# A nanobody against a VRR-NUC domain-containing protein

Our starting design was a nanobody that laid its CDR3 loop along a strand of its target, a VRR-NUC domain-containing protein, with CDR2 resting on a neighbouring hydrophobic patch.

Starting nanobody: QVQLVESGGGLVQPGGSLRLSCAASGFTFSKYSMAWFRQAPGKEREGVSWLSSFFRRTTYVDSVKDRFTISRHNANNTVYLQMNMLKPEDTAIYYCAATLWDPLRISPRFFYYWGQGTQVTVSS

Target: MSKKKKLWSKQSIYTTVDGLEVSMDSSWETAFAKRLDELGVKWVRDESMHFLYHTIRGRKRKYIPDFYLPDYGVYIEVKGYWTDAARHKMKDVQEKNPIKIVILESLDEINNFEVPLI

Numbering runs sequentially along each chain, without an antibody scheme. The binder's Leu100 and Asp102 paired backbone to backbone with target Ile101 and Ile103, while its Phe54 and Phe55 covered target Val102 and Phe113. Every structure and binding change here came from a model's prediction of the interface, and none was measured. Each candidate was built on the best design so far, which we will call the parent.

## Candidate 1: K31W+T99E+L100Y

In CDR1, the backbone of Lys31 hydrogen-bonded to target Lys100. In CDR3, Thr99 bonded to target Gln94, and Leu100 lay against target Gln94, Pro98, Ile99 and Lys100. In the prediction, this variant looked like a far worse binder than the parent. The model could not place it reliably, so crowding by the larger side chains is only a guess.

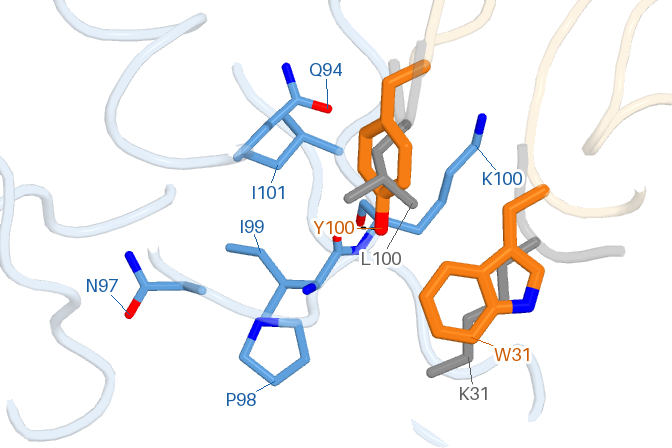
L100Y and K31W, with old side chains in gray, new ones in orange, and target residues including Gln94, Pro98 and Lys100 in blue. Throughout, dashed lines are the polar contacts of just the one model drawn; only those that persist from model to model count as bonds in the text.

## Candidate 2: F54Y+F55Y+W101R

The two CDR2 phenylalanines shared target Val102 and Phe113, while CDR3's Trp101 touched target Met90, Gln94, Ile101 and Ile103. Predicted binding was sharply down, and no trustworthy pose emerged. Bringing hydroxyls and a charge onto largely nonpolar surfaces was plausibly costly.

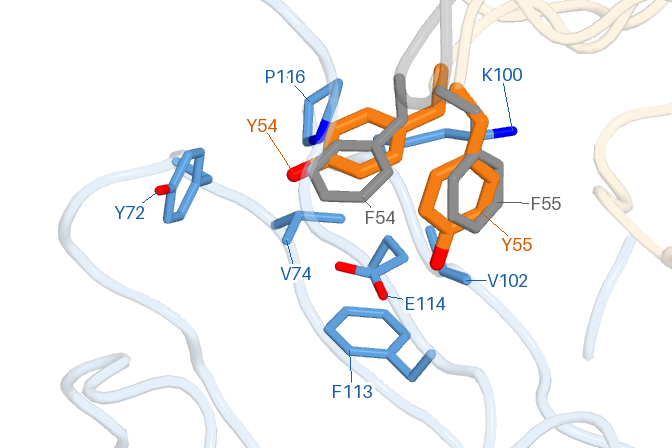
F54Y and F55Y beside target Tyr72, Val102 and Phe113.

## Candidate 3: K31M+Y112F

Binder Lys31 held target Lys100 through its backbone, and Tyr112, late in CDR3, leaned on the target's helical Lys91. The computed call was a gain, and this became the parent.

Met31 kept the backbone bond, while Phe112 reached target Met90 and Gln94 as well as Lys91. Shedding the hydroxyl may have let the ring settle against the helix, although neither mutation was tested alone.

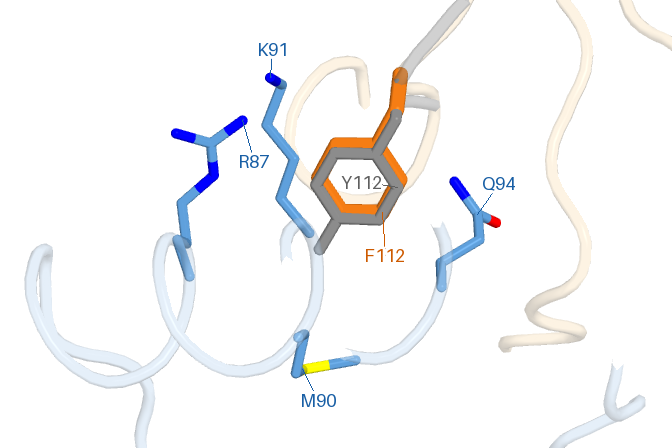
Y112F beside target Met90, Lys91 and Gln94.

## Candidate 4: W101A+F110L

In CDR3, Trp101 and Phe110 both touched target Met90 and Ile103, with Phe110 also reaching target Trp82 and Glu105. With these mutations installed, the nanobody was predicted to be an inferior binder.

Ala101 retained only target Ile103, and Leu110 only target Trp82 and Ile103. The smaller pair probably left too much hydrophobic surface uncovered.

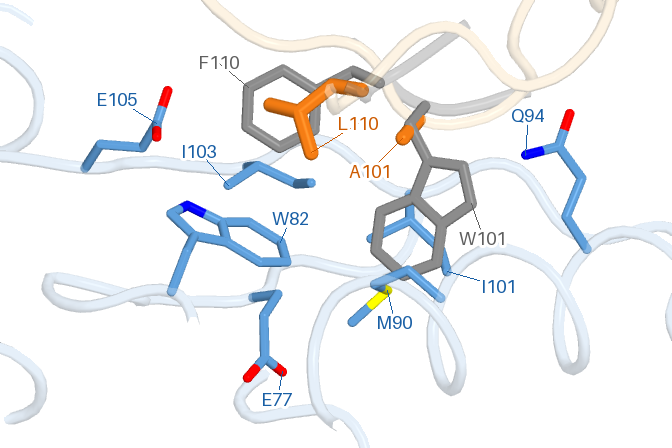
W101A and F110L near target Trp82, Met90 and Ile103.

## Candidate 5: F54W+L100I

Binder Phe54 nestled among target Tyr72, Val74, Val102, Phe113 and Pro116, while binder Leu100 paired with the target strand. The modelled variant looked much worse than the parent.

Trp54 lost target Phe113, Ile100 lost target Pro98 and Ile99, and the backbone bonds from binder position 100 to target Ile101 and from Asp102 to target Ile103 disappeared. Even conservative mutations alter shape, and either the wider ring or isoleucine's branch near the backbone could have disturbed the pairing.

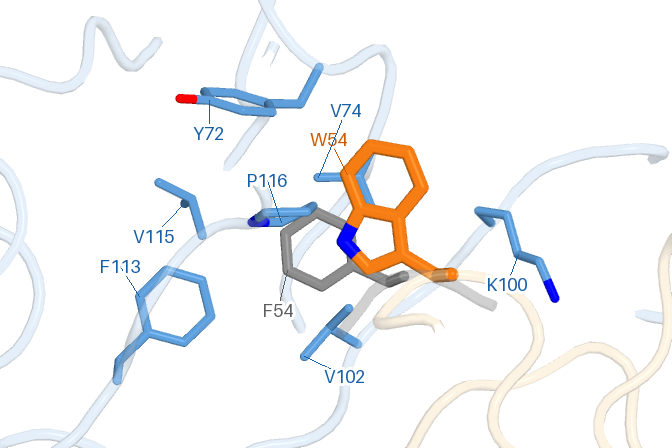
F54W among target Tyr72, Val74, Val102, Phe113 and Pro116.

## Candidate 6: Y113W

Tyr113, at the end of CDR3, only grazed target Gln94 and Glu95. Predicted binding was essentially flat, so the parent stayed. Tryptophan did rest against both residues, which suggests that extra packing at this edge was worth little.

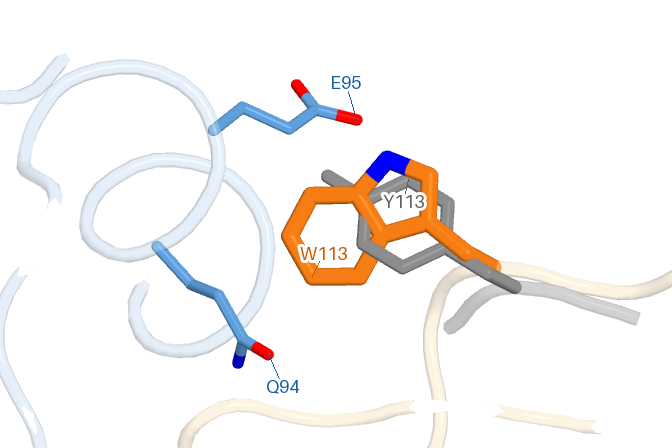
Y113W beside target Gln94 and Glu95.

## Candidate 7: L100D+W101A+R109G

Binder Leu100 and Trp101 lay against the target's strand and helix, while CDR3's Arg109 touched target Trp82 and Arg87 and formed a salt bridge with Glu105. The computed call was a large loss.

Asp100 no longer paired with target Ile101, Ala101 gave up the hydrophobic contacts, and Gly109 could form no bridge. A new salt bridge from binder Arg105 to target Glu109 apparently could not make up for so much.

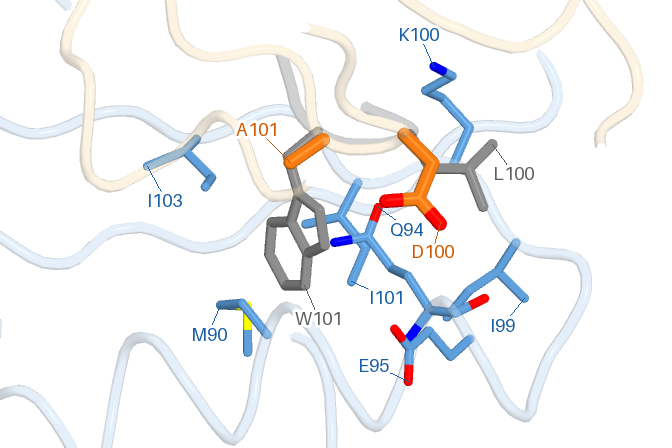
L100D and W101A near target Met90, Gln94, Lys100 and Ile101.

## Candidate 8: Y113R

The parent still carried Tyr113, with its faint contacts to target Gln94 and Glu95. With arginine installed, it was predicted to be a superior binder, and the mutation was carried forward.

Arg113 merely brushed target Glu95, while binder Trp101 traded target Gln94 for Trp82. A positive charge near glutamate may have helped, but no salt bridge appeared, and the contacts do not really explain the gain.

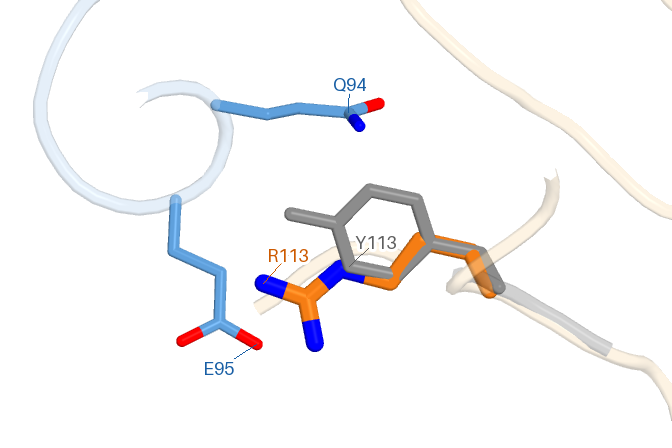
Y113R beside target Gln94 and Glu95.

## Candidate 9: Y32D+W101Y+P103M

CDR1's Tyr32 skimmed target Gln94 and Lys100, and CDR3's Pro103 skimmed target Ile103 and Glu105. Binder Trp101 now sat against target Trp82, Met90, Ile101 and Ile103. In the model, this variant looked neither better nor worse than the parent, and it was set aside.

Tyr101 hydrogen-bonded to the backbone of target Met90 and Gln94, and Met103 met target Ile103. Those additions may have been offset as binder Met31 lost target Ile99 and Phe110 lost target Glu105.

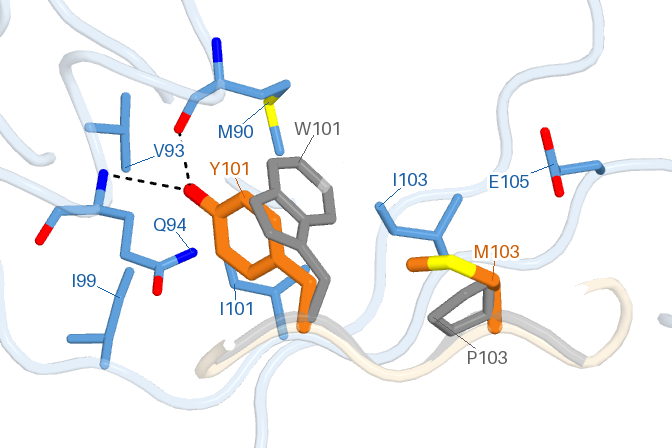
W101Y and P103M near target Met90, Gln94 and Ile103.

## Candidate 10: S33D+F55I+R105L

Here all three loops changed. Ser33 had hydrogen-bonded to target Lys100, Phe55 had covered target Val102 and Phe113, and Arg105 had bridged to target Glu109. Predicted binding fell steeply. With no dependable pose, we cannot tell whether the loss of the ring, the shift toward negative charge or something else mattered most.

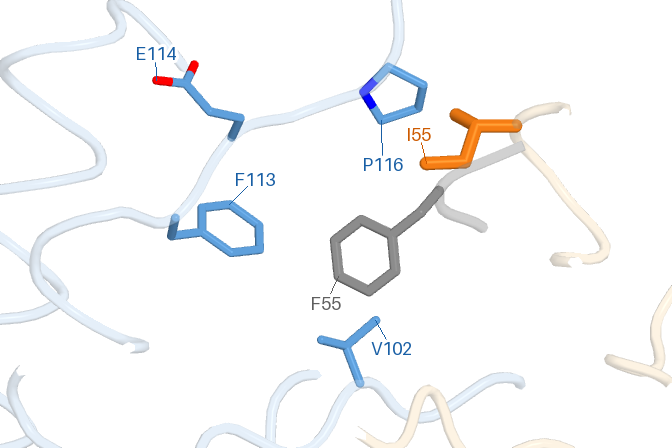
F55I laid onto the parent's pose, near target Val102 and Phe113.

## Candidate 11: P103F+L104F

In CDR3, Pro103 lightly touched target Ile103 and Glu105, and the binder's Leu104 leaned on target Glu109. The computed call was no real change, and neither mutation was kept.

Phe104 added a contact with the target's own Leu104, but Phe103 hardly reached target Ile103, and binder Met31 lost target Ile99. The gains and losses may simply have cancelled.

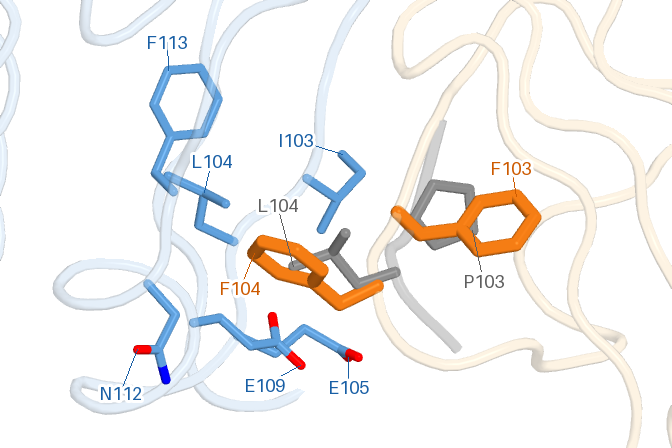
L104F and P103F near target Ile103, Leu104 and Glu109.

## Candidate 12: D102G+F112L

Binder Asp102 both paired with the strand and formed a salt bridge to target Lys100, while binder Phe112 rested on target Lys91 and Gln94. With both replaced, the nanobody was expected to be a far inferior binder.

Its placement was uncertain. Glycine removes the charge and loosens the backbone, which makes it the natural suspect, though F112L may have contributed.

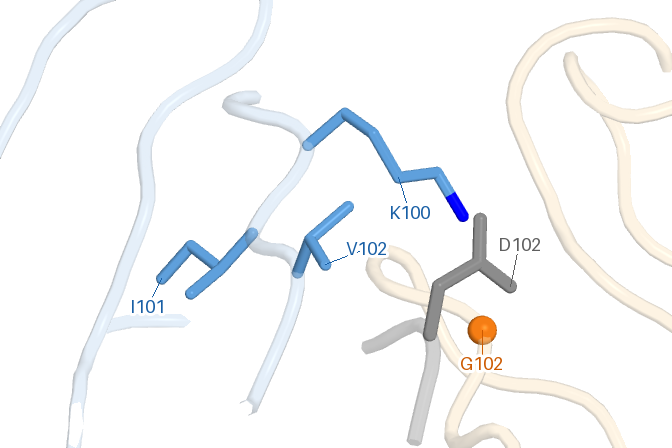
D102G laid onto the parent's pose, beside target Lys100, Ile101 and Val102.

## Candidate 13: T99S+W101I+L104F

Within CDR3, Thr99 bonded to target Gln94, Trp101 covered the patch around target Met90 and Ile103, and Leu104 touched target Glu109. The modelled variant looked like a better binder and became the parent.

Ser99 kept its hydrogen bond, and the binder's new Ile101 still reached target Met90 and Ile103. Phe104 lay against target Leu104, Glu109 and Asn112 and made a backbone bond to target Ile103, although binder Leu100 lost its bond to target Lys100. Longer strand pairing is a plausible reason for the gain. Notice, however, that L104F made no such bond alongside P103F, so its neighbours probably mattered.

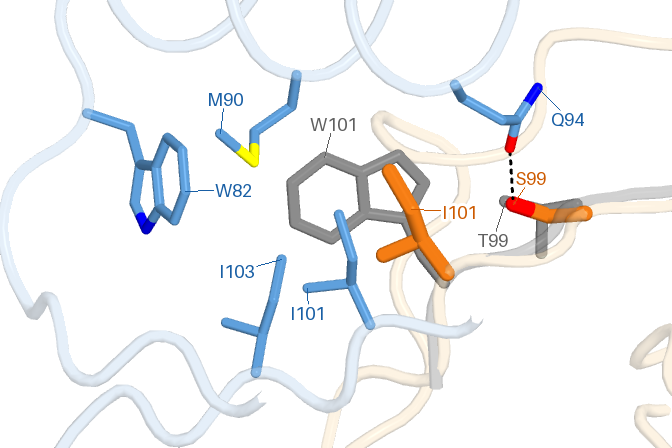
W101I and T99S near target Met90, Gln94 and Ile103.

## Candidate 14: F55M+D102G+R109H

Binder Phe55 covered target Val102 and Phe113, while Asp102 and Arg109 bridged to target Lys100 and Glu105 respectively. Predicted binding was far down, with no reliable pose. Both candidates carrying D102G had now fared this way, which hints that the aspartate mattered, although it never changed alone.

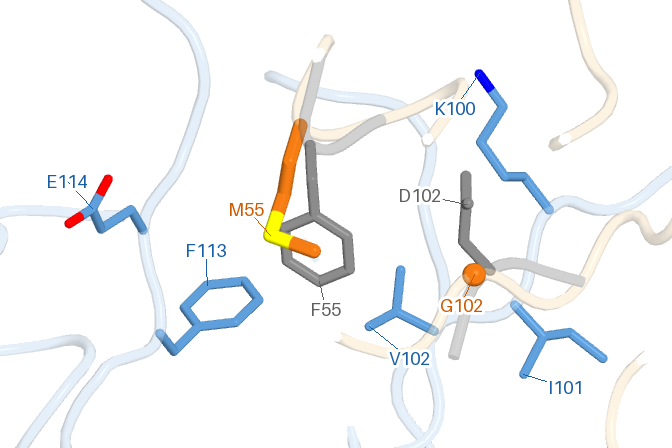
D102G and F55M near target Lys100, Val102 and Phe113.

## Candidate 15: R105K

CDR3's Arg105 now formed salt bridges with Asp108 and Glu109 on a target helix. The computed call was no appreciable change, and the parent stayed.

Lys105 only brushed target Glu105 and Glu109, and binder Leu100 lost target Ile99. Perhaps a positive charge near this acidic surface sufficed, or perhaps the bridges had contributed little.

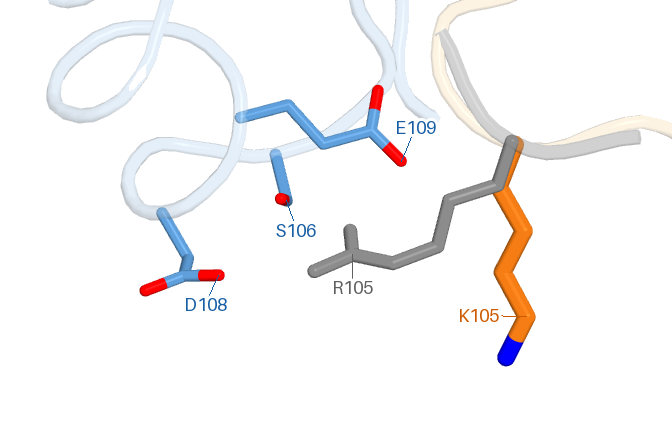
R105K near target Ser106, Asp108 and Glu109.

## The final design and what this target wants

The best design was candidate 13, which carried K31M+T99S+W101I+L104F+Y112F+Y113R. It was predicted to bind far better than the start, and its interface was modelled with confidence.

Final nanobody: QVQLVESGGGLVQPGGSLRLSCAASGFTFSMYSMAWFRQAPGKEREGVSWLSSFFRRTTYVDSVKDRFTISRHNANNTVYLQMNMLKPEDTAIYYCAASLIDPFRISPRFFFRWGQGTQVTVSS

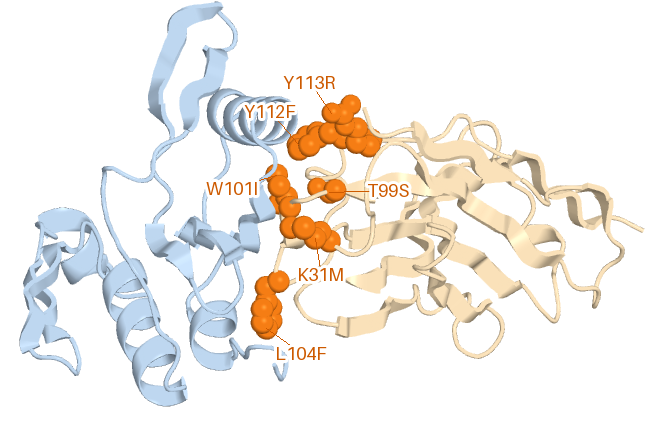
The final complex, with the target in pale blue, the binder in pale orange and the side chains that differ from the start as orange spheres.

So what did the predictions favor? At the centre was a CDR3 paired with the target's strand, with leucine at binder position 100, aspartate at 102 facing target Lys100 and, in suitable company, phenylalanine at 104. Hydrophobic contacts flanked that pairing: binder Phe54 and Phe55 on target Val102 and Phe113, binder Phe110 on target Trp82 and Ile103, and binder Phe112 on the helix. Binder position 101 accommodated tryptophan, tyrosine or isoleucine. Around the edges, the favored design kept a small hydroxyl side chain at 99 and arginine at 109, accepted lysine or arginine at 105, and preferred arginine to the aromatics tried at 113.

The predictions argued against glycine at binder position 102, alanine or arginine at 101, and the replacements tried for Phe54, Phe55, Leu100 and Arg109. Those warnings all came from combined mutations, so treat each as an inference. Above all, the predictions favored preserving the strand pairing and the hydrophobic cover beside it.